Q: What is the target, and where does the binder sit?

A: It is tail tubular protein A. An 80-residue minibinder lies against an aromatic-rich strand and nearby loops. All structures and outcomes here are computed, with no measurements behind them.

Q: The target sequence is: MMTDLEVCNWALRKIGEEPVETLEDNSSLALSCKAQLQPLHSSLLRRFDWSFATFCYYLSPLEQEDDGQWIYPLPRDCLRILKPQNPLLRGLMLYSSMEEFLALTFIKKVKIEDCDPLYCEVLACKLALEVCVQARENEGLKNSLIRDFEVAWDNAVLSSSKERQGEPIYYD

The starting binder is: MRRSPEEILERLRREYPQLSDPASMTIAEIAAFGRGIRDMYDVELENPRLKRRYPSLEERQAFLAELLQVLAAEIRRRAR

Here is the predicted structure of the unmutated complex.
């Protein structure tokens, strides 16, 4: 399991920089990592149906609108709905004509500490690309970082696809 | 000190009809139901449907605690 700091320091190592002891460090690189880590994490989580971030909840309906639609609250950490398909959404609420518990399958914004280590490598590679000033002037370095990201991506996606074929009981 | 399992199940059936026969649910479904209640606990406490049956916050807290205990016990029973 990897912390935010460990992912950031992995990214710094890939671009040849010294690790920081804390993300509260005021150095330019620490500030850049701190600012970009969570947005990149959310973006990458939305790009694939990661097994470690896929959760299924049964949602209880809150109330019925005058038009007969039932209202279901979404989890705040819901990044993308996988099921039901084509959901009717207004803000953080899902609407359905059925008065039943709604099975919601979704991508949750899980803590980095709860992510697959292969995914954490993807995140570190992407962060390295985004914070590396030198890559703007060095095509060799830029291409090397892109290649590292692509390899890490392929490995993480393959591993997650194999896990999805397994039992979903790990959700709880 | 505690209600019998049958009394708890009757109350749960009234508020959550899909639990009328928990034996018909898979372990994954029971876990998904329990996970939803746990993660959405504060939202469920203020659910208008639940408030109409249990106007007191303490009653709603007790009901949800009993629900989670019943679900956990059923998961443990099937794991034996």

In binder helix 2, Ala32 touches target Cys56 and Tyr58, sharing a backbone hydrogen bond with the latter. Arg35 rests on target Phe55 and Tyr57, near the like-charged Lys108. Do Ala32Gly and Arg35Met make the binder less effective?

A: No, it is predicted to be more effective, and becomes the incumbent, the design that further swaps build on. Gly32 keeps the backbone bond, while Met35 lies against target Tyr57, Tyr170 and Tyr171. A neutral, flexible chain plausibly suits these rings and relieves charge repulsion, though neither swap can be credited alone.

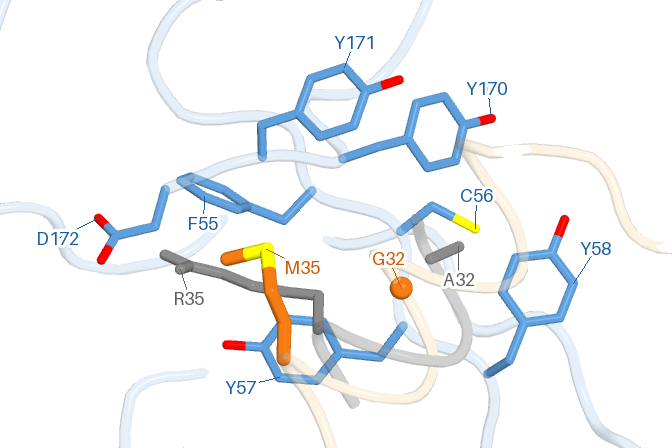
Arg35Met and Ala32Gly, with old side chains gray, new ones orange, and target residues including Tyr57, Tyr58, Tyr170 and Tyr171 blue. Here and below, any dashes link polar atoms that lie close in one sampled model; a bond that most other predictions lack is treated as absent in the text.

Q: Binder Glu44, in helix 3, only grazes target Leu62. Is Glu44Gln expected to increase affinity?

A: No, a decrease is expected, so the incumbent stays. Gln44 brushes target Ser60, Leu62 and Pro73, while binder Met25 leaves target Phe101 and binder Met35 leaves target Tyr171. Those distant losses may outweigh such faint contacts.

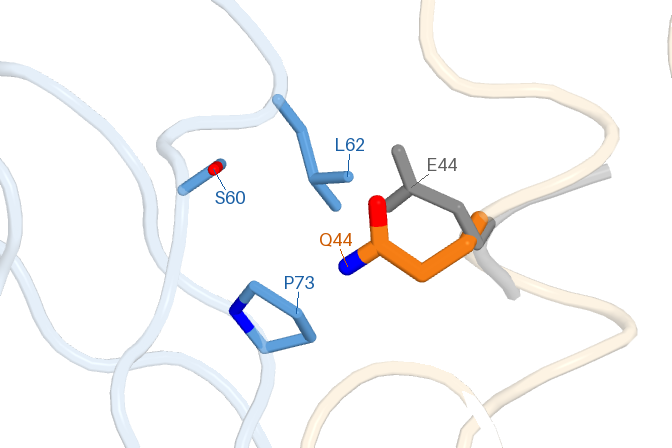
Glu44Gln beside target Ser60, Leu62 and Pro73.

Q: Binder Phe33, in helix 2, leans on target Phe101. Is Phe33Tyr harmful or helpful?

A: Helpful, the predictions suggest, and it is kept. Tyr33 touches both Tyr58 and Phe101 on the target. Binder Gln18 gains a hydrogen bond to the target Phe101 backbone, and binder Glu44 one to target Ser60. The longer side chain may help by bridging the aromatic rings.

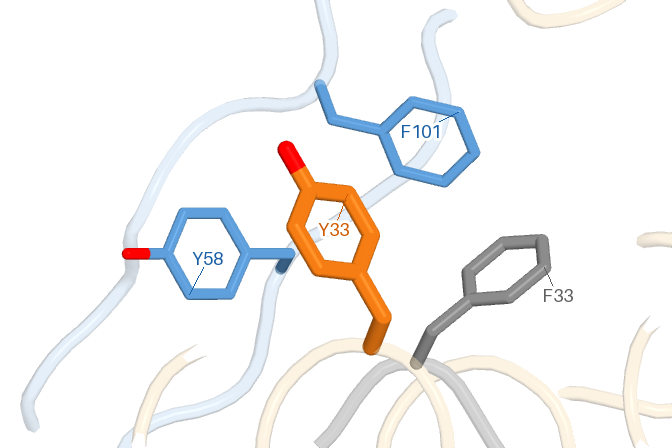
Phe33Tyr with target Tyr58 and Phe101.

Q: Binder Glu29, also in helix 2, rests against target Tyr58. Does Glu29Ala make the binder less effective?

A: Yes, far less by prediction, and it is dropped. No reliable bound arrangement emerges. Alanine may be too short to cover the tyrosine ring as glutamate does.

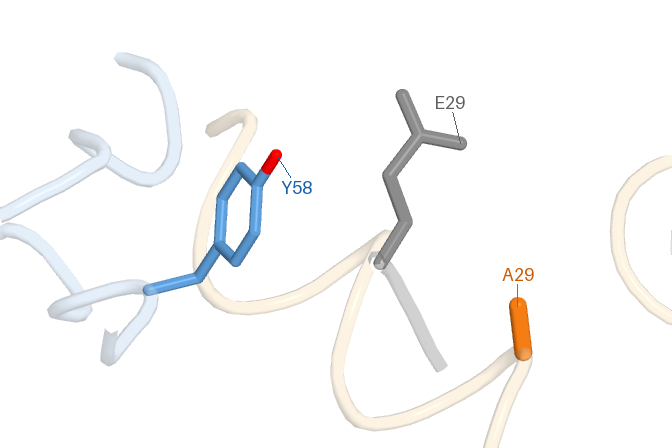
Glu29Ala laid onto the earlier pose, near target Tyr58.

Q: The binder's loop residue Gln18 touches target Glu100 and Phe101, hydrogen-bonding to the latter's backbone. Should Gln18Tyr raise affinity?

A: No, a large decrease is expected, and the incumbent stands. Tyr18 meets target Ser60, Pro61 and Phe101 without that bond, and binder Tyr33 and Met35 lose target Tyr58 and Tyr171, respectively. The bulky ring may shift how helix 2 sits.

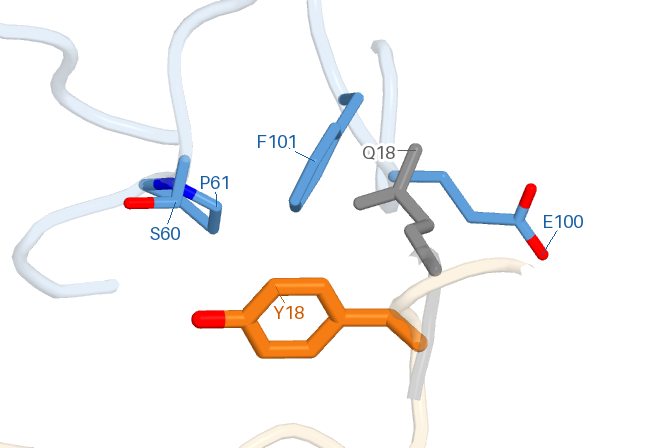
Gln18Tyr near target Ser60, Pro61, Glu100 and Phe101, with the old binder laid onto the new pose.

Q: Binder Gly32 bonds to the backbone of target Tyr58, and binder Met40, in a loop, touches target Pro73 and Pro75. Are Gly32Tyr and Met40Leu together harmful or helpful?

A: Very harmful, by prediction, so neither is kept. The binder cannot be placed with confidence. A tyrosine probably lacks room where the backbones meet, but the leucine could contribute too.

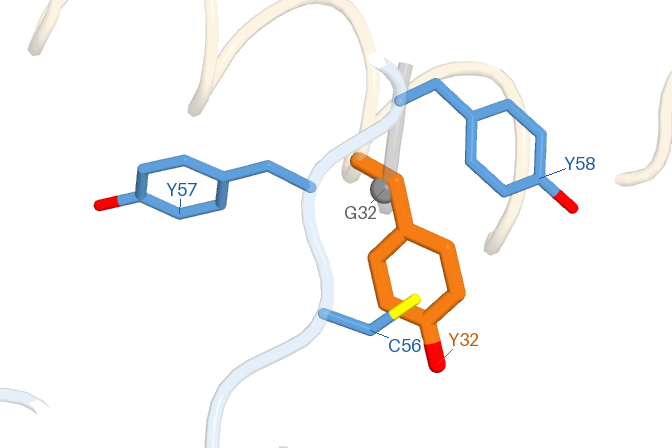
Gly32Tyr beside target Cys56, Tyr57 and Tyr58.

Q: Binder Glu44 and the loop residue Asn47 both hydrogen-bond to target Ser60. Asn47 also bonds to the target's Pro61 backbone and touches its Leu62. Do Glu44Phe and Asn47Leu weaken binding?

A: Yes, predicted binding is much weaker, and both are discarded. The complex has no dependable geometry. Neither new side chain can form those hydrogen bonds, a plausible cause, though their effects cannot be separated.

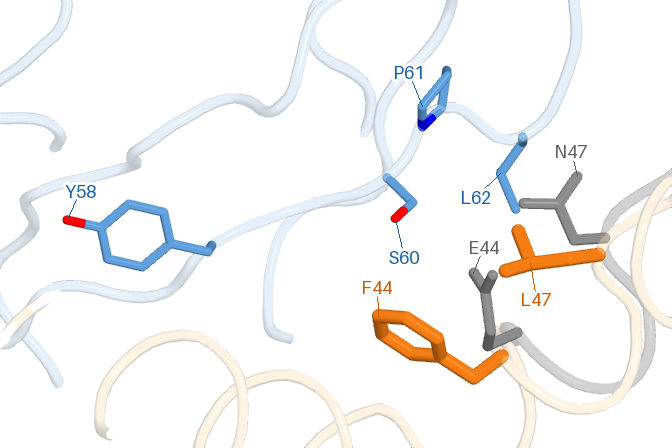
Glu44Phe and Asn47Leu with target Tyr58, Ser60, Pro61 and Leu62.

Q: Binder Met35 now lies against target Tyr57 and Tyr171. Is Met35Gln expected to increase affinity?

A: No, a large drop is expected, so methionine stays. Gln35 retains only Tyr57, and binder Gln18 loses its bond to target Phe101. Since glutamine is similar in length but polar, this patch appears to want hydrophobicity, beyond a mere absence of charge.

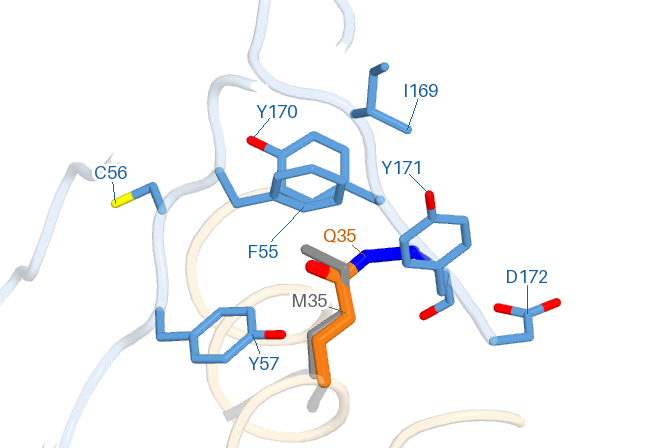
Met35Gln among target residues including Phe55, Tyr57 and Tyr171.

Q: Binder Gly32 has its backbone bond to target Tyr58. Binder Arg49, in helix 4, bonds to the target's Pro61 backbone, touches its Pro61, Leu62 and Trp70, and forms a salt bridge with its Glu99. Do Gly32Ser and Arg49Glu hurt or help?

A: They hurt greatly in the predictions, and the incumbent remains. No trustworthy docking emerges. Reversing the charge may repel Glu99, and serine may crowd the strand.

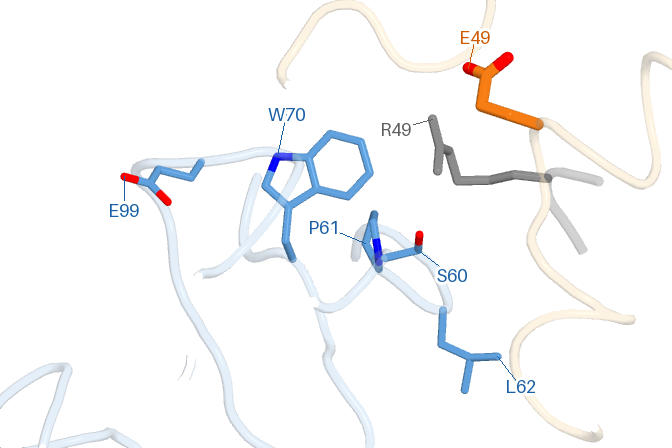
Arg49Glu with target Ser60, Pro61, Leu62, Trp70 and Glu99.

Q: Binder Gln18 still contacts target Glu100 and Phe101, and binder Tyr33 spans target Tyr58 and Phe101. Do Gln18Leu and Tyr33Met make the binder less effective?

A: Yes, it is modelled as less effective and is set aside. Met33 reaches both rings, but Leu18 keeps only its packing against Phe101, and binder Asn47 loses its bond to target Ser60. Lost hydrogen bonding may be responsible, with either swap at fault.

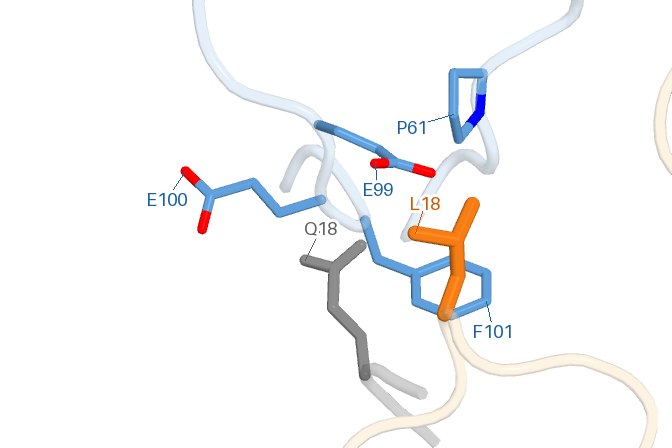
Gln18Leu near target Pro61, Glu99, Glu100 and Phe101, with the old binder laid onto the new pose.

Q: Binder Ser20, in a loop, has no lasting contact with the target. Should Ser20Pro increase affinity?

A: Yes, an increase is expected, making this the incumbent. Pro20 settles against target Phe101. Binder Met25 gains target Tyr58, binder Val43 gains target Pro73, and binder Arg49 pairs with target Glu100. Proline may stiffen the loop while offering a nonpolar surface. Binder Gln18 loses its bond to Phe101, so that bond seems dispensable here.

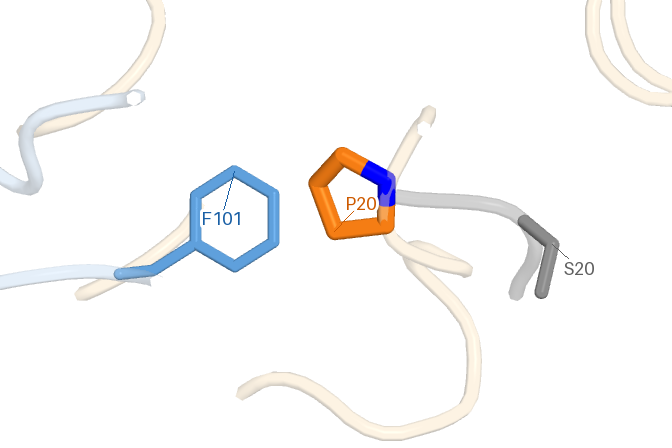
Ser20Pro near target Phe101, with the old binder laid onto the new pose.

Q: Binder Met40 rests on target Pro73 and Pro75. Is Met40Ala harmful or helpful?

A: Very harmful, according to the predictions, and it is not kept. Ala40 makes no persistent contact, and neighboring Asp39 trades its hydrogen bond to target Tyr57 for contacts with target Arg76. Methionine's reach probably anchors this loop.

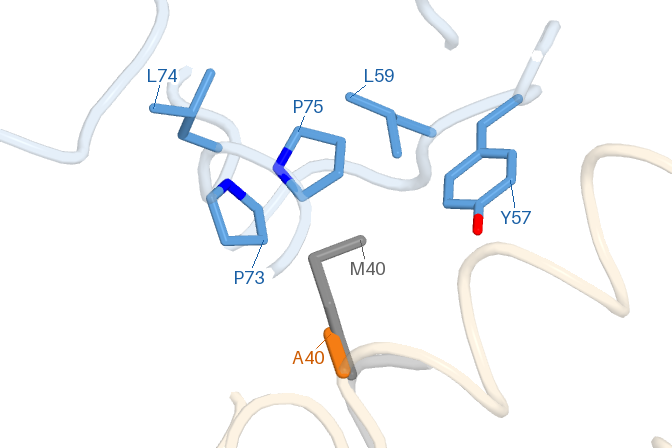
Met40Ala with target Tyr57, Leu59, Pro73, Leu74 and Pro75.

Q: Binder Asn47 bonds to the target's Pro61 backbone and touches its Leu62. Does Asn47Phe weaken binding?

A: Yes, sharply by prediction, so asparagine stays. The binder's placement becomes uncertain. As in the design carrying leucine here, a hydrophobic group cannot supply the amide's hydrogen bond, which may explain the loss.

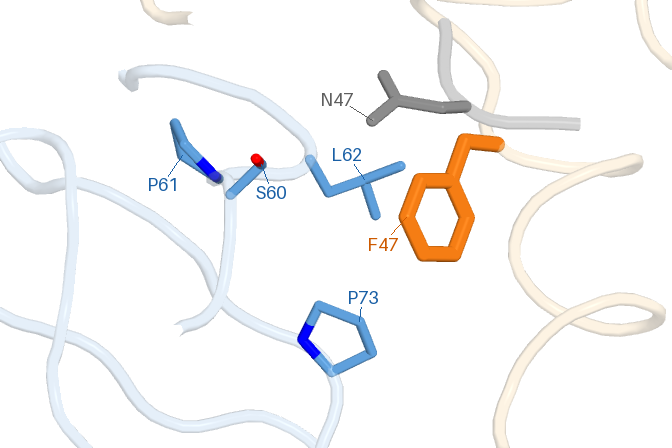
Asn47Phe with target Ser60, Pro61, Leu62 and Pro73.

Q: Binder Arg49 now lies along target Pro61, Leu62, Glu63 and Trp70, with a salt bridge to target Glu100. Is Arg49Glu alone expected to raise affinity?

A: No, a steep fall is expected, and the incumbent holds. No convincing complex forms, even with binder Gly32 intact. The nearby target glutamates probably repel another negative charge.

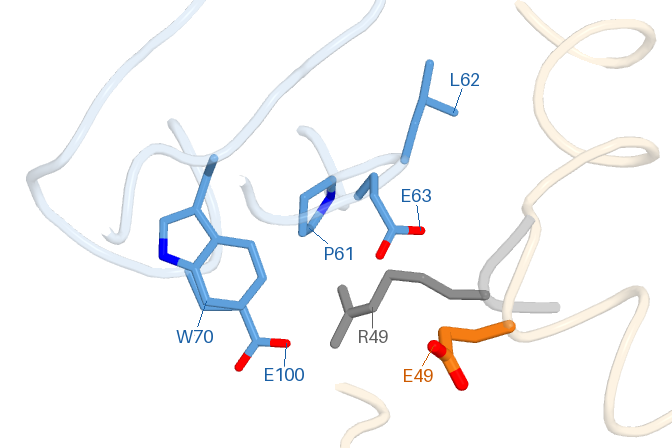
Arg49Glu laid onto the earlier pose, near target Pro61, Leu62, Glu63, Trp70 and Glu100.

Q: Binder Tyr33 touches target Tyr58, and Arg49 has those same contacts. Are Tyr33His and Arg49Leu harmful or helpful?

A: The pair is predicted to be very harmful and is dropped. The bound position is unresolved. Leucine cannot make the salt bridge and histidine offers a smaller ring, so either could matter.

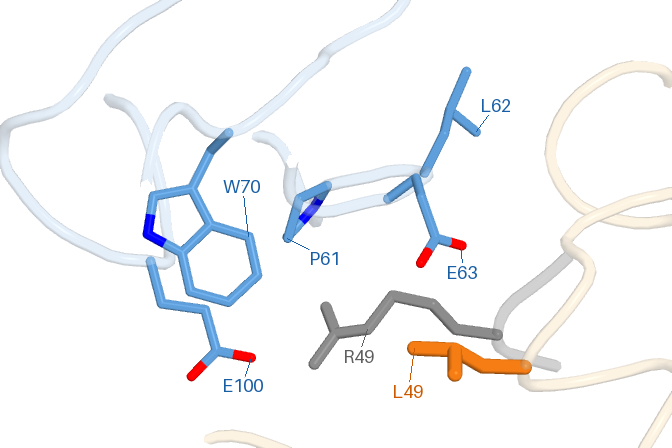
Arg49Leu laid onto the earlier pose, near target Pro61, Leu62, Glu63, Trp70 and Glu100.

Q: Binder Arg52, in helix 4, forms a salt bridge with target Glu63. Does Arg52Ile make the binder less effective?

A: Yes, far less in the predictions, so arginine stays. Ile52 has no stable partner on the target, and binder Met35 loses target Phe55, although binder Tyr33 regains target Phe101. The missing charge pair is the likeliest cause.

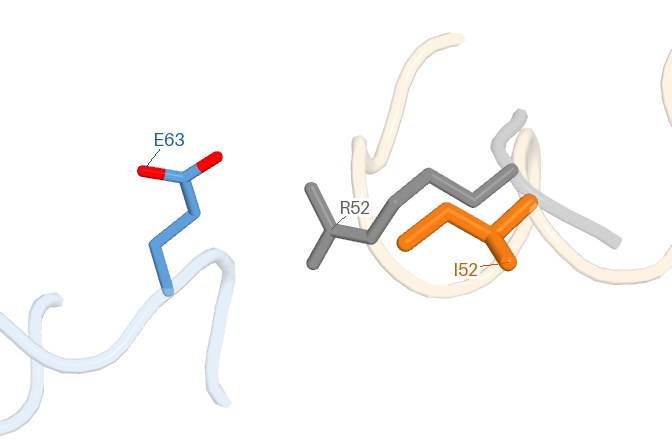
Arg52Ile beside target Glu63.

Q: Which design is best overall?

A: The one carrying Ser20Pro, Ala32Gly, Phe33Tyr and Arg35Met. It is predicted to be far better than the start, with a confidently modelled interface. Its sequence is: MRRSPEEILERLRREYPQLPDPASMTIAEIAGYGMGIRDMYDVELENPRLKRRYPSLEERQAFLAELLQVLAAEIRRRAR

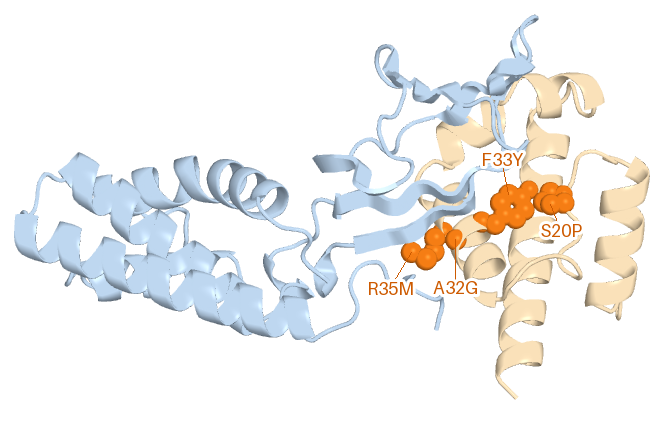
The whole final complex, with the target pale blue, the binder pale orange, and side chains that differ from the start as orange spheres.

Q: What does this target want from a binder?

A: Along the target's aromatic strand, the predictions favor a close-fitting helix. Binder Gly32 bonds to the backbone of target Tyr58, while binder Glu29 and Tyr33 pack against that residue. The binder's hydrophobic Met35 sits among target Phe55, Tyr57, Ile169 and Tyr171.

In the binder's loops, they favor Pro20 against target Phe101, a long nonpolar Met40 against target Pro73 and Pro75, and the Asn47 amide bonded to the target Pro61 backbone. In helix 4, they favor positive Arg49 and Arg52 facing target Glu100 and Glu63.

They disfavor trimming binder positions 29 or 40 to alanine, a polar residue at 35, aromatic rings at 18 or 47, glutamine at 44, and loss of positive charge at 49 or 52. Larger residues at 32 also look risky, though that evidence comes only from paired swaps.